# Side-chain changes in a minibinder against a DUF2000 protein

The target was a DUF2000 domain-containing protein from Burkholderiales. Its site combined a largely polar helical surface with neighbouring loops and carried several basic side chains, an aspartate and a few hydrophobic groups.

Target sequence: MAYENNEMKFVAVVNRKHSLASILNALAHTAFGLSGKGVNPEHLLDYSNSASGFLAKIDEYPFIILDAKNSNQLQTLVSSVMSNQRIAYNVFTTSMIGTCAEAQLKATREALNDGLDFVVVVLFGAREDVDPLTRKFSLTKGEMP

Starting binder sequence (63 residues): HKLTREEQIQARANAMKAGPALAKVNNGGKLTEEEKKALEDMNEDDRRDAEEDGLPFSFLDFN

In silico complex, binder last:
Amino acid sequence: MAYENNEMKFVAVVNRKHSLASILNALAHTAFGLSGKGVNPEHLLDYSNSASGFLAKIDEYPFIILDAKNSNQLQTLVSSVMSNQRIAYNVFTTSMIGTCAEAQLKATREALNDGLDFVVVVLFGAREDVDPLTRKFSLTKGEMP
Amino acid sequence: HKLTREEQIQARANAMKAGPALAKVNNGGKLTEEEKKALEDMNEDDRRDAEEDGLPFSFLDFN
């Protein structure tokens, strides 16, 4: 489906240096945590299946997943959006992995810039604001920007 | 070739400088020479990293 200008969307950019399992875990946490930063939950749709009786809630926004080569590309992305009030962002770093939340909070707070290993960045915003910042992250068939 | 510790620190510093420069270009601002260099350094680091890559990891668009 083609997007129109000003259409809101999620864009996740994942660090391909990490395993698929790590990326999937980080993506789930990062996308979920973005709701705590003001992304409107009113755009959830209720899905049901009559035969089994299950109920599900799924957001109606497009959710695009792109890959980055390494943590530095994610650092650039975060640094490009941190002051932008029109784009909501959330991040996941390896410092957030640990045995308890207290240790994870401390490790994240105290990490130095060169010690941050970004796994995922998720953005939410209008296509016109997000696309220029994410153009270099795309699916490829053997060529990379 | 594996980057030395010093090269890793420099590449992260380049990435940090490139972010605000990229945001400024996106907002229609005029870059200083320092900001242009930050984007050039980022591009060079990205080129070096691409030479080290194996098969790409990709996700499908679900919309």

At the outset, the binder's first helix lay against target residues from S71 to S80 and also reached N113, D114, P132 and L133. Its second helix faced the target's R16, K17, K69, N70, Q73 and K136, and was followed by a loop. All structures and binding effects described here were predicted computationally, not measured. Each round compared a variant with the parent, the best design up to that point.

## Round 1: M42Y

With M42Y, in the binder's second helix, the modelled interface improved. Methionine had only grazed target T76 and K136, whereas tyrosine packed against Q73 and T76, perhaps because a broad ring covers that polar surface better. The pose also shifted: binder D46 gained a salt bridge to target K69, and binder L55 settled against target R16. This variant became the parent.

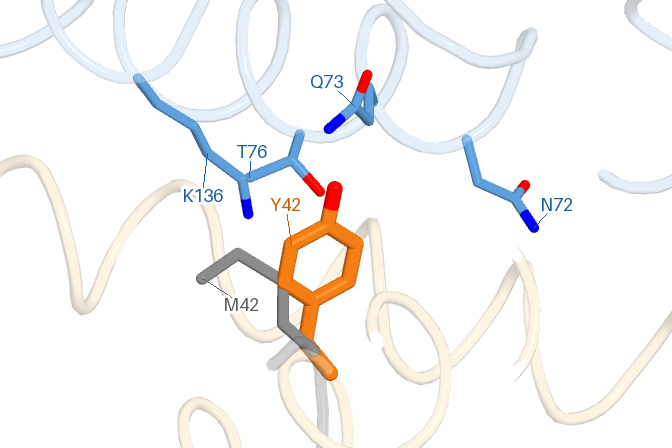
M42Y, with the old side chain in gray, the new one in orange and target N72, Q73, T76 and K136 in blue. These views use one predicted model apiece and draw its polar contacts as dashes; the discussion ignores those that don't recur across predictions.

## Round 2: A15E

The first-helix change A15E underperformed severely in silico and was dropped. Alanine had nestled against target N72 and Q75, with a backbone hydrogen bond to T76. The variant could not be placed reliably, suggesting that a long, charged side chain did not fit where the helices met so closely.

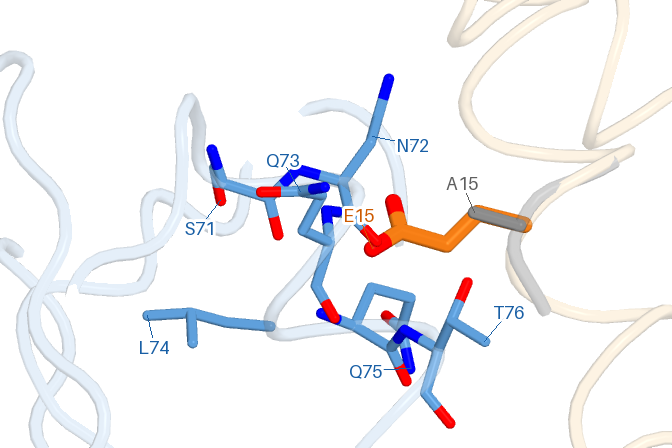
A15E laid onto the parent's pose, beside target S71 through T76.

## Round 3: L60F

L60F left the modelled interface about as good as before. In the binder's loop, leucine had made no lasting target contact, and phenylalanine merely brushed target K141. The ring apparently found little to engage, and L60 stayed.

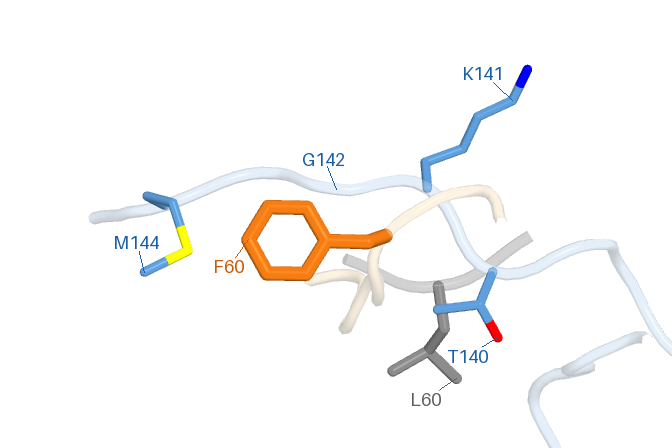
L60F near target T140, K141, G142 and M144, with the old binder laid onto the new pose.

## Round 4: A15L

The modelled interface deteriorated sharply with A15L. Alanine's fit against target N72 and Q75 gave way to an uncertain pose. Since an uncharged replacement also fared badly, size seemed the likeliest problem at this position. A15 was retained.

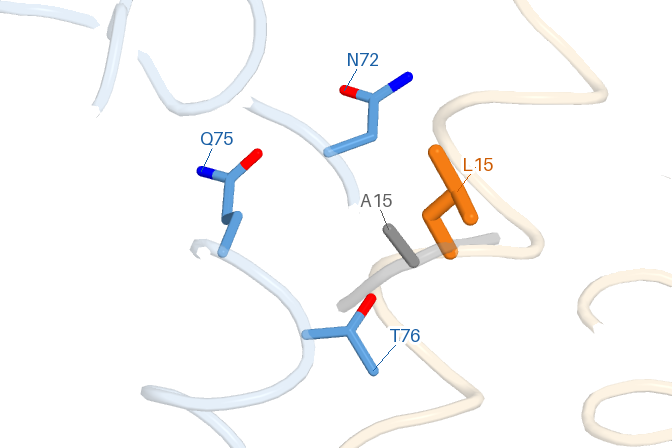
A15L with target N72, Q75 and T76.

## Round 5: Y42H

Y42H greatly underperformed the parent in silico and was set aside. Tyrosine had rested on target Q73 and T76, but histidine yielded no dependable pose. Its smaller, more polar ring may have covered that surface poorly, so aromatic character alone seemed insufficient.

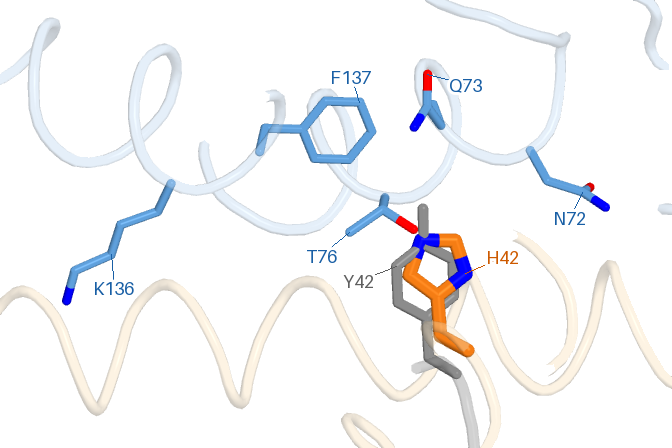
Y42H among target N72, Q73, T76, K136 and F137.

## Round 6: L22T+A50E

Under L22T+A50E, one change in each helix, the modelled interface deteriorated badly. Binder L22 had packed against target L133, and binder A50 against target K69. Threonine offers less hydrophobic surface, and glutamate might have crowded the lysine despite its complementary charge. With no reliable pose and neither change tested alone, the cause remained open, and both were discarded.

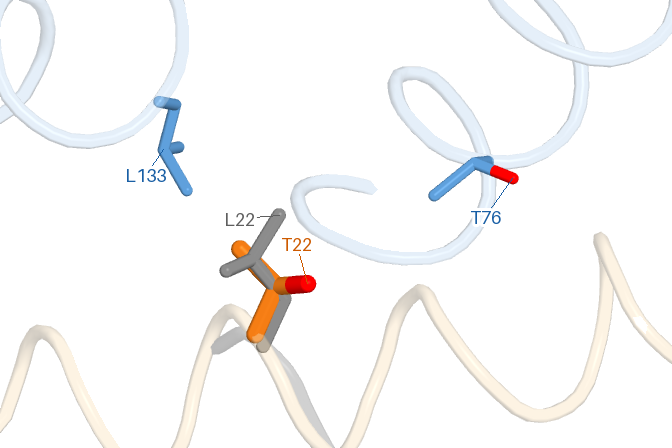
The L22T change with target T76 and L133.

## Round 7: D49T

D49T, in the second helix, underperformed in silico. Aspartate had formed a hydrogen bond with target N70, while the variant's placement was uncertain. Threonine can also form hydrogen bonds, but its shorter reach and branched shape may have suited this helical position less well. The parent kept D49.

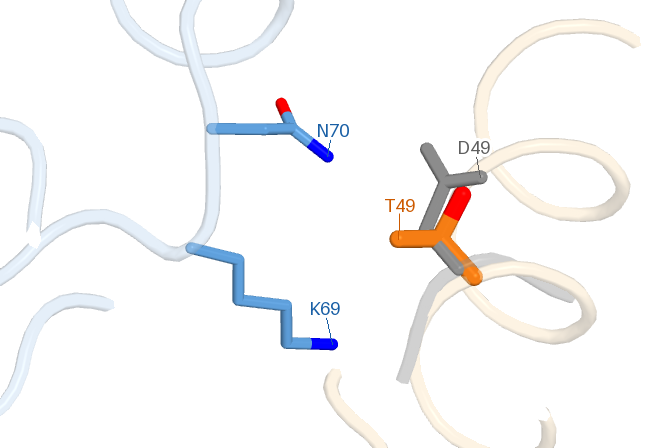
D49T beside target K69 and N70.

## Round 8: R12E

The charge reversal R12E made the modelled interface deteriorate steeply and was rejected. From the first helix, arginine had hydrogen-bonded to target S71 and N72 and to the backbone of N113 and L116, while lying against Q75, N113 and D114. No convincing pose emerged with glutamate, which probably could not replace those hydrogen-bond donors and may have been repelled by target D114.

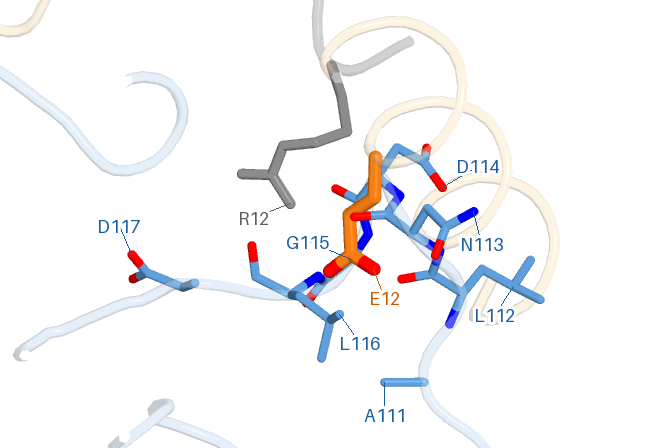
R12E laid onto the parent's pose, with target A111 through D117.

## Round 9: G19A

G19A underperformed by a wide margin in silico. The first-helix glycine had lightly touched target T76, S79 and S80, and adding one methyl group left the pose unresolved. Glycine's likely value lay in letting the helices approach closely, so its sparse contacts need not have meant spare room. G19 remained.

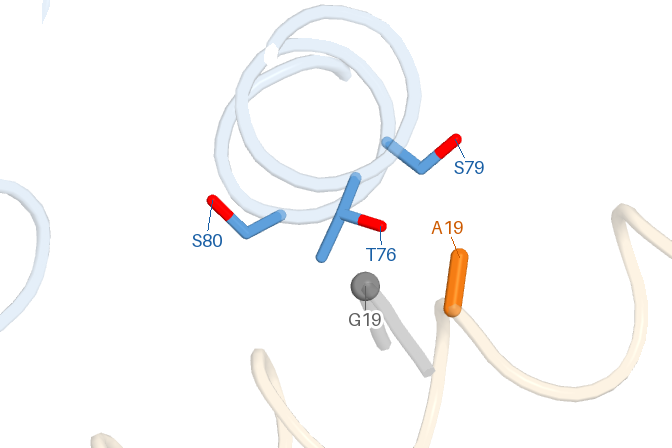
G19A laid onto the parent's pose, opposite target T76, S79 and S80.

## Round 10: M16I

M16I outperformed the parent in silico and was carried forward. At this first-helix position, both residues packed against target Q75 and N113, so the contacts did not explain the gain. Possibly the less flexible isoleucine gave up less freedom in making the same contacts.

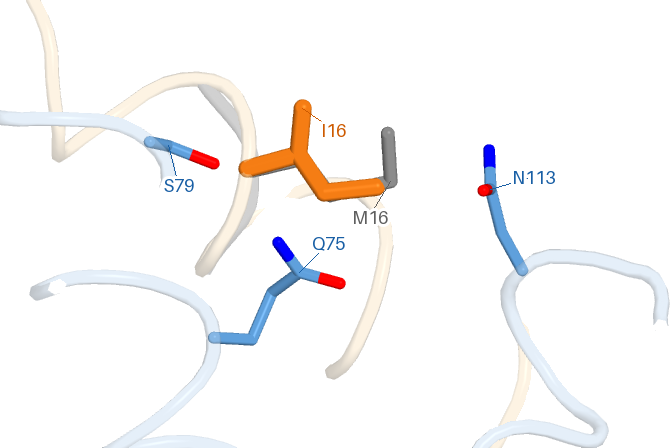
M16I with target Q75, S79 and N113.

## Round 11: A11Q+L22W

The modelled interface improved with A11Q+L22W, both in the first helix. Where alanine had scarcely reached target N72, glutamine supplied a hydrogen bond, a natural pairing of two amides. Tryptophan exchanged leucine's packing against target L133 for glancing contacts with P132, L133 and K136.

Elsewhere, the binder's P56 backbone and S58 gained hydrogen bonds to target K69. Binder Y42 lost its packing against target Q73, binder A50 its packing against target K69, and binder D46 its salt bridge to target K136. Neither change could be credited alone, and both entered the new parent.

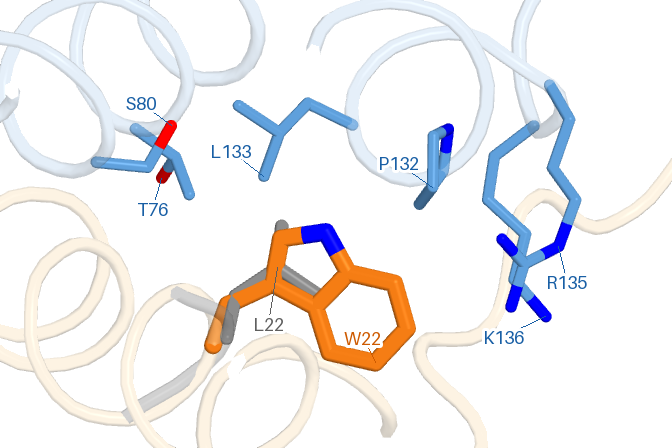
The L22W change with target T76, S80, P132, L133, R135 and K136.

## Round 12: D53N

D53N underperformed in silico and was not kept. The second-helix aspartate had formed a salt bridge with target K17, which the similarly sized but neutral asparagine hardly touched, suggesting that charge mattered here. Binder W22 gained packing against target R135, but binder D46 lost its hydrogen bond to target Q73 and binder L55 its packing against target R16.

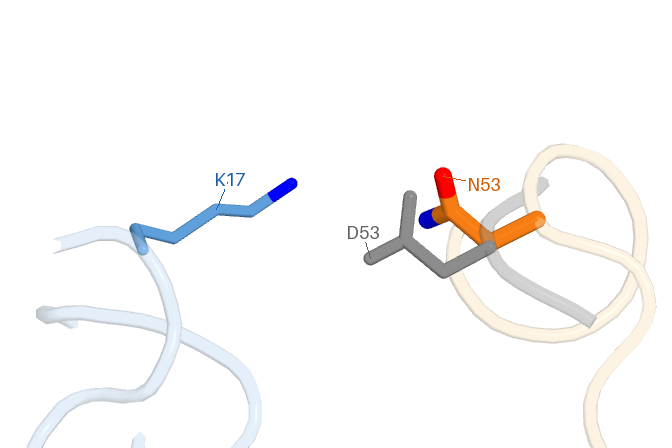
D53N beside target K17.

## Round 13: R12H

With R12H, the modelled interface deteriorated drastically. Arginine's network, spanning target S71 and N72 on one side and N113 and L116 on the other, gave way to an unreliable pose. Histidine is shorter and mostly neutral, so simply avoiding a negative charge appeared not to be enough. R12 stayed.

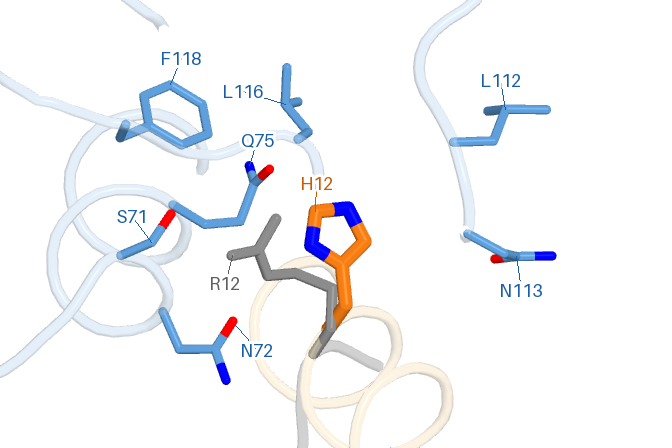
R12H among target S71, N72, Q75, L112, N113, L116 and F118.

## Round 14: I9K

I9K performed about level with the parent in silico. Like isoleucine, lysine at this first-helix position lay against target D114, and the opposite charges produced no salt bridge. Binder A50 regained packing against target K69 without a net benefit, and I9 was retained.

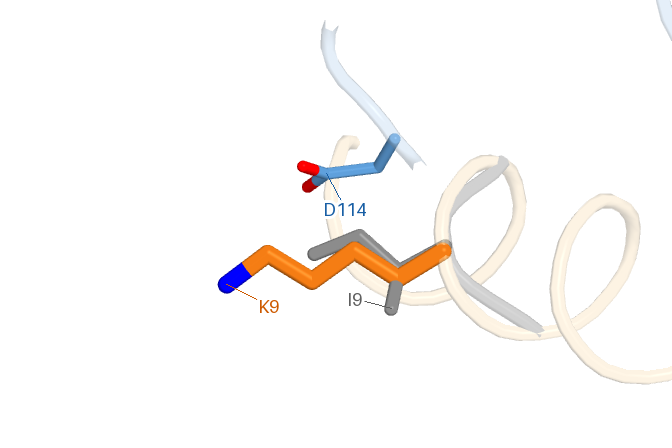
I9K next to target D114.

## Round 15: P20N

P20N underperformed heavily in silico and was abandoned. Proline in the first helix had packed against target S79, which asparagine only skimmed. Binder N26 also lost its packing against target P132, and binder P56 and S58 their hydrogen bonds to target K69. The rigid ring may have supplied both a compact contact and a local shape that positioned other residues.

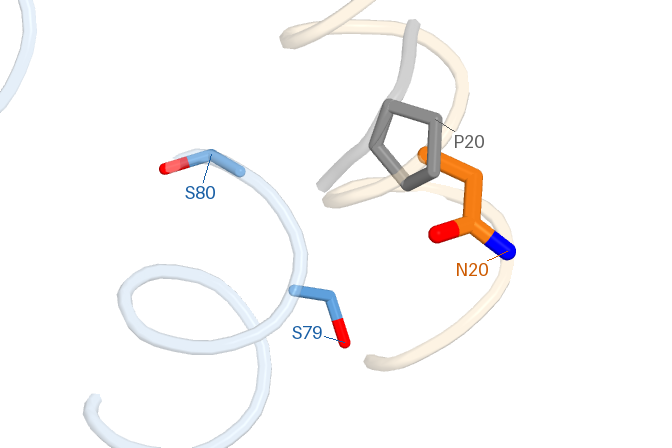
P20N with target S79 and S80.

## Round 16: I9L+W22L

The modelled interface deteriorated greatly after I9L+W22L, and neither change was kept. Binder L9 packed against target D114 as isoleucine had, while binder L22 replaced tryptophan's light contacts with packing against target L133. Binder D46 and A50 recovered their contacts with target K136 and K69, respectively.

Against that, binder Q11 lost its hydrogen bond to target N72, binder R12 its packing against target D114, and binder P56 its backbone hydrogen bond to target K69. These losses may have outweighed the gains, but they could not be assigned to either change alone.

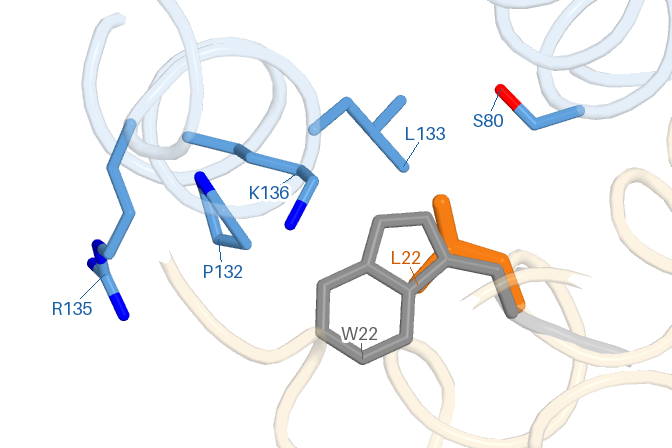
The W22L change with target S80, P132, L133, R135 and K136.

## Round 17: F59P

The loop change F59P outperformed the parent in silico and was adopted. Neither residue held a stable target contact, so the effect was presumably indirect, with proline restricting the loop's shape. Binder P56 and S58 gave up their hydrogen bonds to target K69, and the S58 backbone bonded to target K136 instead. Binder D46 regained its salt bridge to that same K136, and binder A50 again packed against target K69.

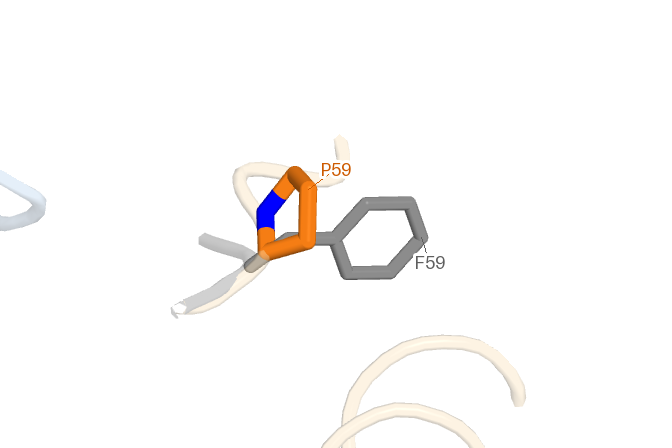
F59P, with no target residue close enough to be drawn.

## Round 18: R5E

R5E caused the modelled interface to deteriorate severely and was rejected. Arginine, early in the first helix, had formed a salt bridge with target D114, whereas glutamate made no persistent contact, consistent with repulsion between like charges. Binder R12 also lost its hydrogen bond to the backbone of target N113.

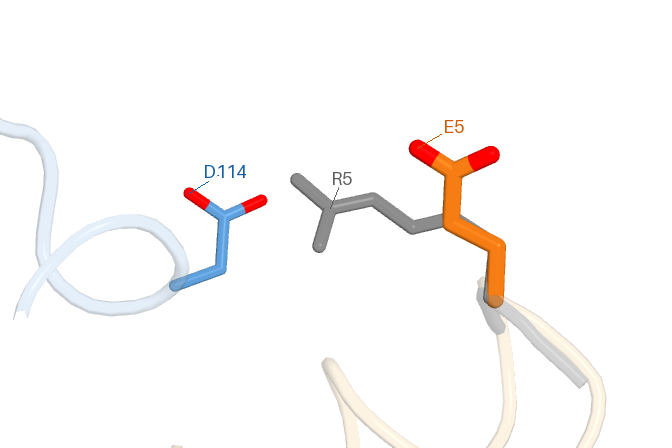
R5E with target D114.

## The resulting design

The best design was the variant from round 17, carrying A11Q+M16I+L22W+Y42's parent change M42Y+F59P. It far outperformed the starting binder in silico, and its interface was predicted with confidence.

Final binder sequence: HKLTREEQIQQRANAIKAGPAWAKVNNGGKLTEEEKKALEDYNEDDRRDAEEDGLPFSPLDFN

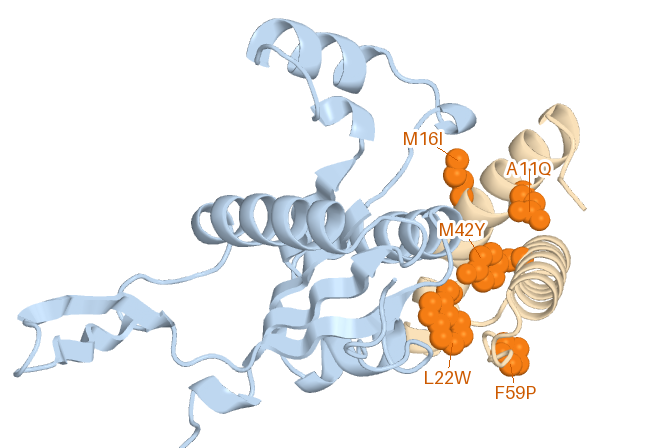
The whole final complex, with the target in pale blue, the binder in pale orange and the side chains that differ from the start as orange spheres.

## What this target wants from a binder

The predictions favored a first helix anchored by two arginines: R12, linking target S71 and N72 to the backbone of N113 and L116, and binder R5, paired with target D114. Against the target helix from N72 to S80, they favored compact binder residues, namely A15, G19 and P20, with isoleucine preferred to methionine at position 16. Binder Q11 and W22 were favored as a pair.

On the second helix, the models preferred tyrosine at position 42, against target T76, and aspartates at 49 and 53, facing target N70 and K17. Binder D46 bridged target K69 and K136, although it was never varied. In the binder's loop, proline was preferred at position 59, apparently for its effect on shape.

The changes to avoid, by these predictions, were added bulk at binder positions 15 and 19, replacement of either arginine or of P20, histidine at 42, and neutral substitutes for D49 or D53. The pairs L22T+A50E and I9L+W22L were also disfavored, while lysine at 9 and phenylalanine at 60 were tolerated without predicted gain.